# Interface mutations in a minibinder against a bacterial four-helix bundle protein

The target was a bacterial four-helix bundle protein, or possibly one domain of it. Its binding site was largely helical, with nonpolar side chains bordered by arginines and lysines, and included a short loop.

Target sequence: MPGQALEKRTKAFAVRVIRFVESLSLSRAMESVRVQLIRAATSIGANYREANRAESKKDFLHKVSIVGKEASETFYWLELMDALGLGDSAERMALIQECNESVAIFTRIGRTLKTRLSRSRSRLGLGRGRRKERSSDRGTQTQP

Starting sequence of the 73-residue minibinder: QDELDSLLKQLKSSSRFSGLKVDDDEAFDLLSFFSKNFSKESPSEVVDAVLHVLEILQKFDNDDDDDDDFDFE

Co-folded model of the target and the binder:
Amino acid sequence: MPGQALEKRTKAFAVRVIRFVESLSLSRAMESVRVQLIRAATSIGANYREANRAESKKDFLHKVSIVGKEASETFYWLELMDALGLGDSAERMALIQECNESVAIFTRIGRTLKTRLSRSRSRLGLGRGRRKERSSDRGTQTQP
Amino acid sequence: QDELDSLLKQLKSSSRFSGLKVDDDEAFDLLSFFSKNFSKESPSEVVDAVLHVLEILQKFDNDDDDDDDFDFE
């Protein structure tokens, strides 16, 4: 199944974040952070699934950039919880690491697609005249 | 004997790979990146992720959207 590994991974991450947050007793001041963390964390997988249904390069890149943005936002909220010492420290650090890897993965996917497609190799290809006899027509003689 | 060499062999043996026009350097680069960021996943999951990216690249290869810096912000 194409993309299934990342779809599973991002879903598992969201579940793990929800369970972590449910284990916390948060002050009223932290309630908005809880809501934003869960929203951002669950949006990673949701938007990745939409990216996998893209029908154009532009649509895919747009959706993958949203995935990366949501992963970066999730990372920030987890860092806030780390600075405040909230929850189990081992689980918090594991979530931060997983989130950081998600940011790296989706950023690389976007860059790879842009880098490959921006090299005019695929756009111009070799045209139809790819098979040039003996390969020596660019004003330079072949000399065996 | 390297893990990356093993992953490259798995990638190239996949029937999904045989239909792709991909640079070996590009494939190796993606395998290296994904193996580091999929440290908890099996080799077949790493290969699946790389194949997925390569299939996306080829799917949109003839897309007229060759802009090198739109919407990425």

None of these binders was made or assayed, and all structures and binding effects were computed. Each trial mutated the working design, meaning the best design up to that point, and was compared with it.

## Helices 2 and 3 along the target's nonpolar face

With V53L applied in trial 1, predicted binding was enhanced. Val53, on binder helix 3, had rested against target Ile109. Leucine kept that contact and also reached target Thr112 as the binder repositioned, suggesting that the longer side chain covered this surface better. V53L was carried forward.

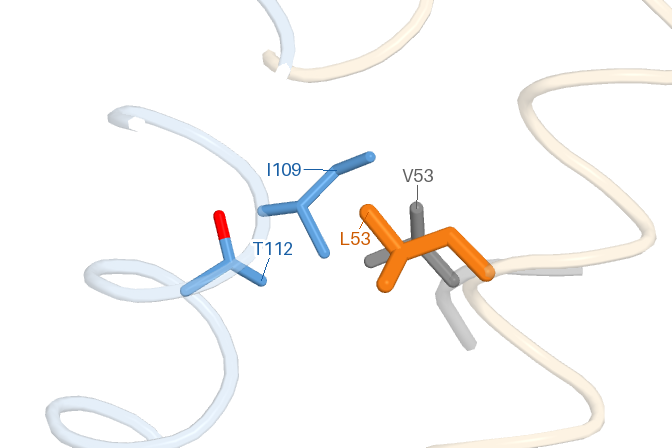
V53L beside target Ile109 and Thr112, with the old side chain in gray, the new one in orange and target residues in blue. Throughout, dashed lines are the polar contacts of just the one model drawn; a bond that most other predictions lack is treated as absent in the text.

In trial 2, the computed effect of E26R, H52Y and F60P on binding was negative. On helix 2, Arg26 replaced a salt bridge to target Arg116 with a close pairing of positive charges. On helix 3, Tyr52 kept a hydrogen bond to target Asn52 but lost one to the Gly3 backbone. Binder Phe60 had lain against target Glu55, Ser56, Lys57 and Phe60, whereas proline, which also disfavors helices, only grazed Ser56 and Lys57. Any of the three could have contributed.

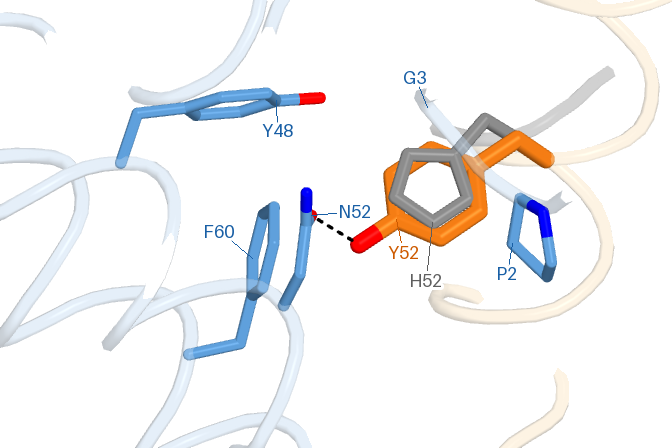
H52Y with target Pro2, Gly3, Tyr48 and Asn52.

The L30Q and F38H variant of trial 3 had a lower modelled affinity than the working design. Both helix 2 mutations added hydrogen bonds, from Gln30 to target Arg108 and from His38 to target Arg9, but the contact of Phe38 with target Leu6 disappeared. The new bonds may not have repaid the loss of nonpolar surface.

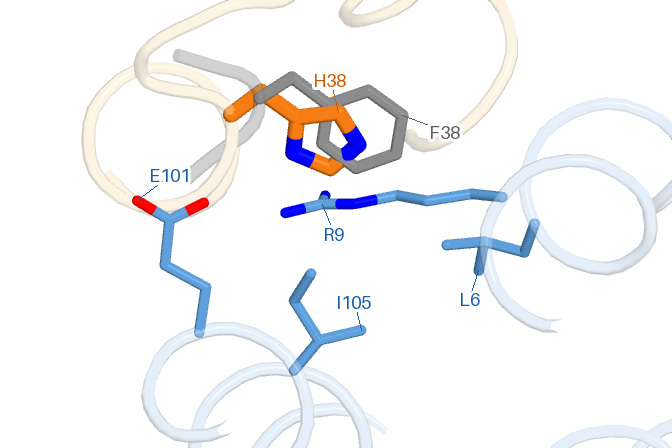
F38H with target Leu6, Arg9, Glu101 and Ile105.

The main finding for N37V and L57I, in trial 4, was that they strengthened the predicted interaction. Val37 on helix 2 retained the asparagine's contact with target Ile105 and its backbone hydrogen bond to target Arg9. Ile57 on helix 3 stayed against target Leu113 and Arg116 but left Thr112. The binder moved, yet the contacts offered no clear explanation and singled out neither mutation. Both entered the working design.

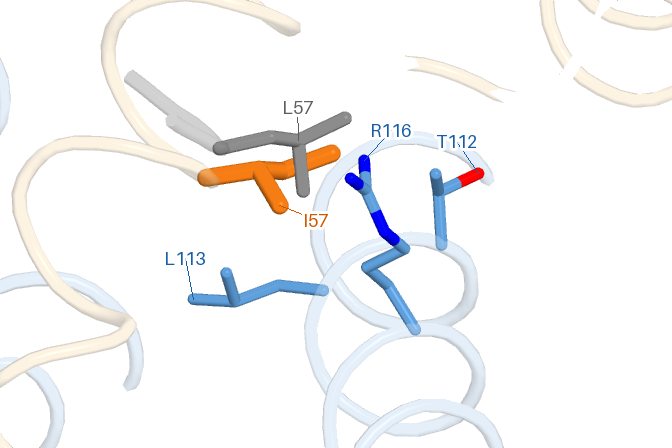
L57I with target Thr112, Leu113 and Arg116.

## Helix 3 at the target's N-terminus and short loop

Trial 5, H52Y with D63E, was predicted to be unfavorable for binding. Binder His52 had touched target Gly3 and hydrogen-bonded to Asn52. Tyrosine did both, while also reaching target Pro2 and bonding to Tyr48. In the binder's tail, however, Glu63 lacked the aspartate's hydrogen bond to the target Lys57 backbone. Binder Glu41 also lost its salt bridge to target Arg9, and binder Asp48 its hydrogen bond to the target Gln4 backbone.

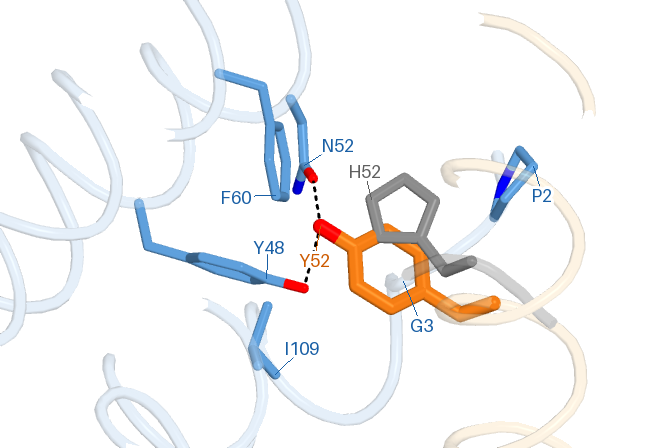
H52Y among target Pro2, Gly3, Tyr48 and Asn52.

With A49S and H52Y applied in trial 6, modelled binding was reduced. Ala49 on helix 3 had made no lasting contact, and serine merely brushed target Ala5. Tyr52 again bonded to target Tyr48 and Asn52, while binder Asp48 lost contacts with target Gln4 and Ala5. The larger ring may have been accommodated at its neighbors' expense.

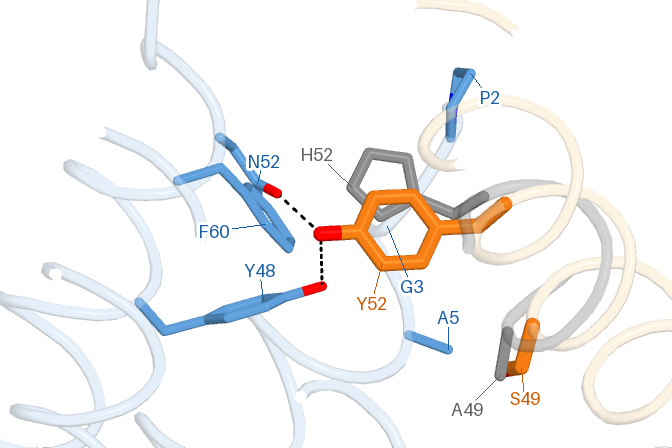
H52Y and A49S with target Pro2, Gly3, Ala5, Tyr48 and Asn52.

The predicted effect of S13A, F60Y and F70D in trial 7 was negative. Position 13, on helix 1, had no stable target contact before or after, and Asp70 in the tail only skimmed target Lys58. Tyr60 hydrogen-bonded to the target Ala54 backbone but gave up the phenylalanine's close fit against Ala54 and Glu55, possibly a poor exchange.

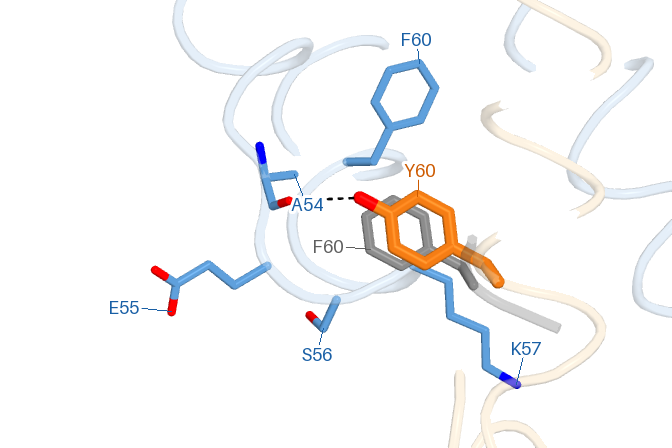
F60Y with target Ala54, Glu55, Ser56, Lys57 and Phe60.

In trial 8, the V37Q, I56L and F60Y variant had a lower computed affinity than the working design. Gln37 preserved the valine's interactions with target Arg9 and Ile105, and Leu56, like isoleucine, leaned on target Phe60. The clearest local difference was at Tyr60, which again lacked the packing against target Ala54 and Glu55, although its share was not isolated.

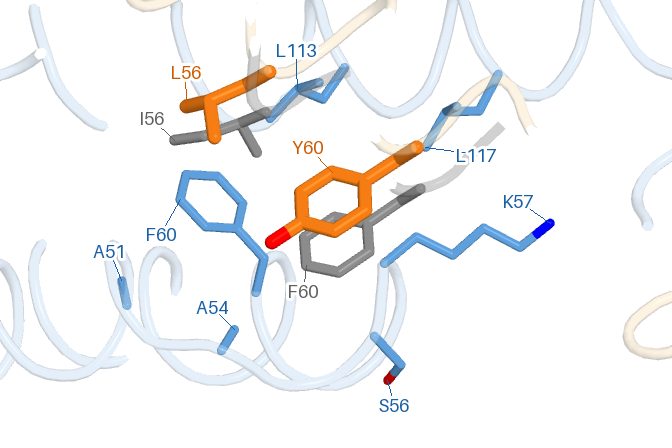
F60Y and I56L with target Ala54, Ser56, Lys57 and Phe60.

## The aromatic contacts and their neighbors

The key result for F33E and E45Q, in trial 9, was that they greatly weakened the predicted interaction. Phe33 on helix 2 had covered target Ala104, Ile105 and Arg108, and Glu45 on helix 3 had touched target Ala5. The variant could not be placed reliably on the target, so its contacts were unknown. Putting a charge on a largely nonpolar patch was a plausible cause, but F33E was not separated from E45Q.

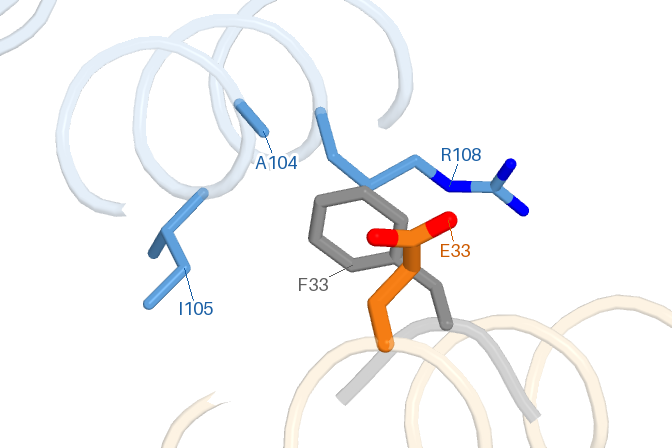
F33E with target Ala104, Ile105 and Arg108.

Trial 10, combining R16I, D48S and F60L, was computed to be strongly unfavorable for binding. In a binder loop, Ile16 lost the arginine's contact with target Pro2. Ser48 on helix 3 lacked the aspartate's hydrogen bonds to the target backbone at Gln4 and Ala5. Leu60 still met target Ser56, Lys57 and Phe60, but not Ala54 or Glu55. The binder moved and Leu53 left target Thr112, so the large decline may have reflected several losses together.

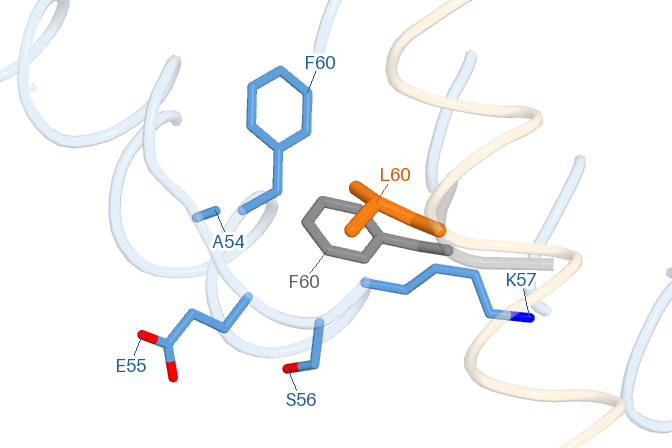
F60L with target Ala54, Glu55, Ser56, Lys57 and Phe60.

With I56L applied alone in trial 11, predicted binding was reduced. Both isomers touched target Phe60, but with leucine, binder Asp48 lost contacts with target Gln4 and Ala5, and the Glu41 salt bridge to target Arg9 opened. The different branching perhaps altered how helix 3 sat, though the local contacts did not explain the result.

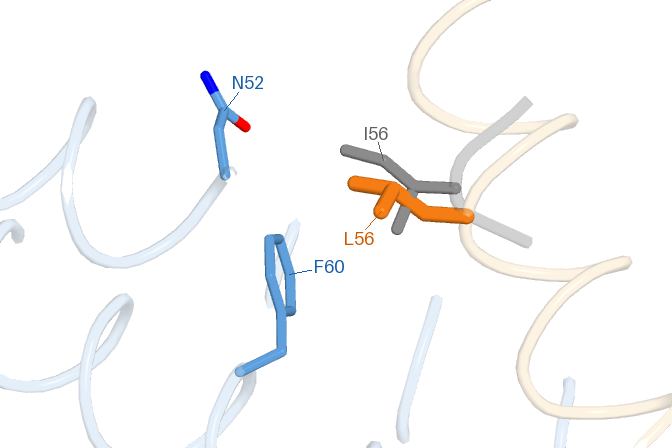
I56L with target Asn52 and Phe60.

The modelled effect of F60Y alone, in trial 12, was negative. Tyrosine again traded packing against target Ala54 and Glu55 for a hydrogen bond to the Ala54 backbone. A new salt bridge from binder Glu26 to target Arg119 evidently did not compensate. A hydroxyl adds bulk and is costly to remove from water, which may explain why this loop favored the plain ring.

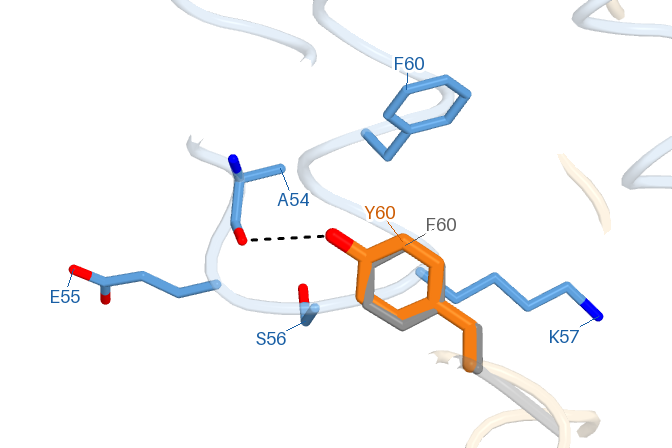
F60Y beside target Ala54 through Lys57 and Phe60.

The H52Y variant of trial 13 had a lower predicted affinity than the working design. Tyrosine added its hydrogen bond to target Tyr48, but the binder resettled, and its Arg16, Glu41 and Glu45 lost contacts with target Pro2, Arg9 and Ala5, respectively. With the mutation isolated, the result suggested that the smaller histidine fitted the site better despite bonding less extensively.

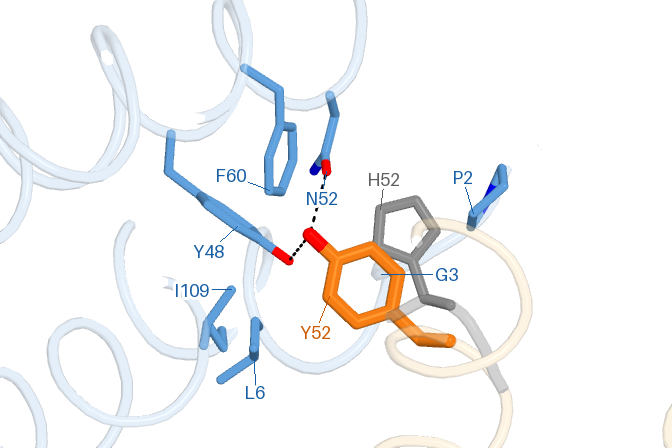
H52Y with target Pro2, Gly3, Leu6, Tyr48 and Asn52.

## Helix 3 and the acidic tail

The main point about E45D, E55M and D63E, in trial 14, was that they strengthened the computed interaction. On helix 3, Asp45 kept the contact with target Ala5, while Met55 made no lasting contact where glutamate had grazed target Pro2. Glu63 exchanged a hydrogen bond to the target Lys57 backbone for packing against Ser56 and Lys57. As the binder moved, its Phe38 met target Arg9 and its His52 met target Gln4.

No single mutation could be credited, and all three were carried forward. The Glu41 salt bridge to target Arg9 and the Asp48 bond to target Gln4 were lost here too, so those losses alone were unlikely to explain the earlier declines.

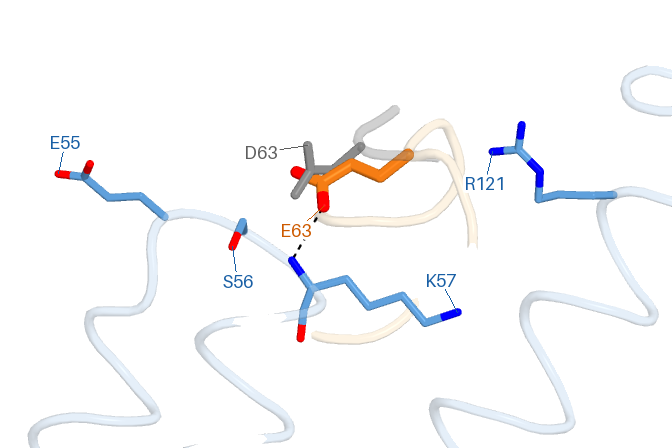
D63E with target Glu55, Ser56, Lys57 and Arg121.

Trial 15, H52Y with I56L, was predicted to be unfavorable for binding. Tyr52 spread across target Pro2, Gly3, Leu6, Tyr48 and Asn52, and Leu56 remained on target Phe60. Meanwhile, binder Glu26 and Phe34 lost packing against target Arg116 and Ile109, respectively, and binder Lys59 lost its hydrogen bond to the target Ala54 backbone. Local gains again appeared to cost contacts elsewhere.

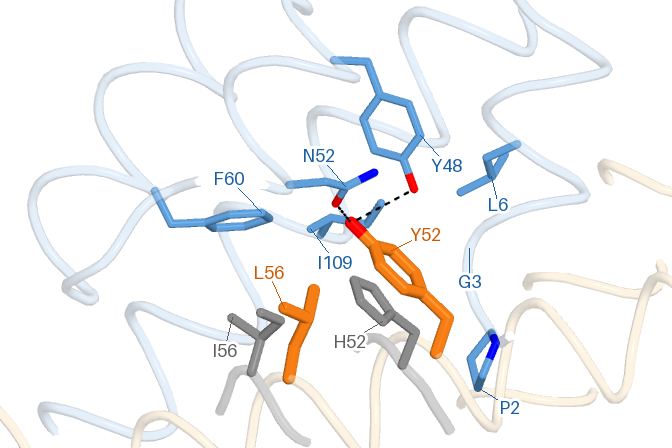
H52Y and I56L with target Pro2, Leu6, Tyr48, Asn52 and Phe60.

With I56L and F70D applied in trial 16, computed binding was reduced. In the working design, binder Phe70 now lay against target Leu61, whereas aspartate made only a glancing contact with target Lys58. Leu56 still touched target Phe60, but the binder's own Phe60 withdrew from target Ala54 and Glu55. Because I56L had been unfavorable alone, the contribution of F70D remained uncertain.

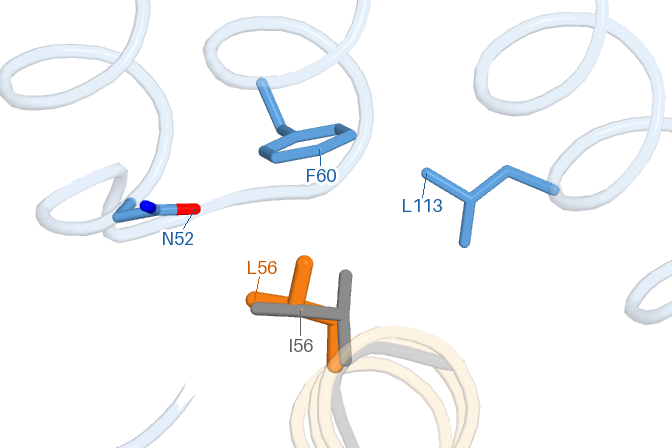
I56L with target Asn52, Phe60 and Leu113.

In trial 17, the predicted effect of S18R and F60Y was negative. Neither serine nor arginine at binder loop position 18 held a stable target contact. Tyr60 again bonded to the target Ala54 backbone while losing packing against Ala54 and Glu55, consistent with its behavior alone.

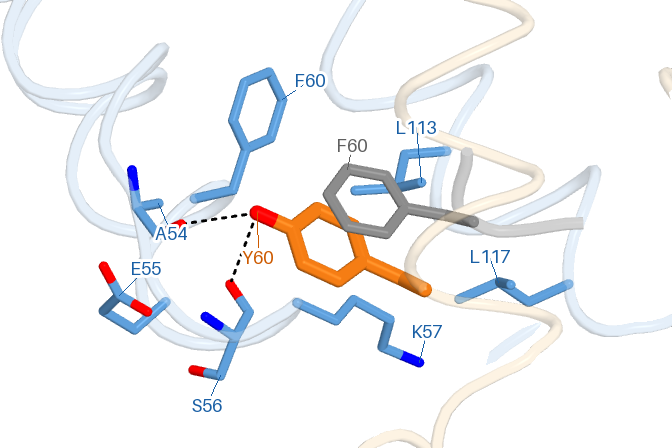
F60Y with target Ala54 through Lys57, Phe60, Leu113 and Leu117.

## The complete interface

The best design overall came from trial 14 and carried N37V, E45D, V53L, E55M, L57I and D63E. Its predicted binding was far better than that of the starting design, and its interface was modelled with confidence.

Final sequence: QDELDSLLKQLKSSSRFSGLKVDDDEAFDLLSFFSKVFSKESPSDVVDAVLHLLMIIQKFDNEDDDDDDFDFE

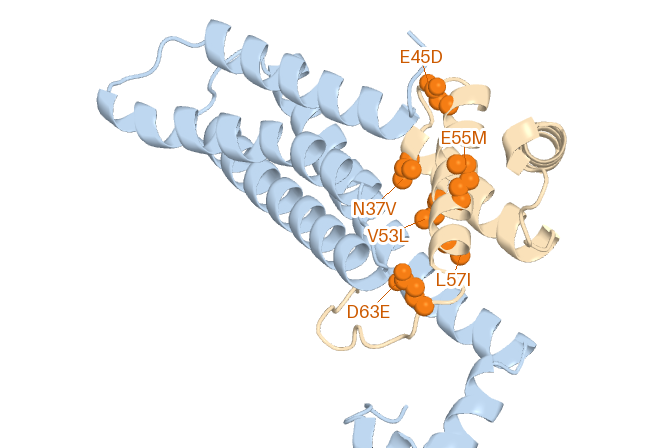
The final complex, with the target in pale blue, the binder in pale orange and side chains that differ from the start as orange spheres.

The predictions favored nonpolar coverage of target Leu6, Ile105, Ile109, Thr112 and Leu113. Binder helix 2 supplied Leu30, Phe33, Phe34, Val37 and Phe38, and helix 3 supplied Leu53 and Ile57, with V53L the only improvement isolated. Acidic binder residues lined the edges, where Glu26 paired with target Arg116 and Arg123, Asp29 paired with target Arg108, and Asp48 bonded to the target's N-terminal backbone. Near the target's short loop, the predictions preferred histidine to tyrosine at binder position 52, isoleucine to leucine at 56, and phenylalanine to tyrosine at 60.

Combined mutations argued, less conclusively, against polar residues at binder positions 30, 33 and 38, a positive charge at 26, serine at 48, and proline or leucine at 60. Overall, the predictions favored closely fitting nonpolar side chains within an acidic border, and disfavored extra hydrogen bonds gained at the expense of that fit.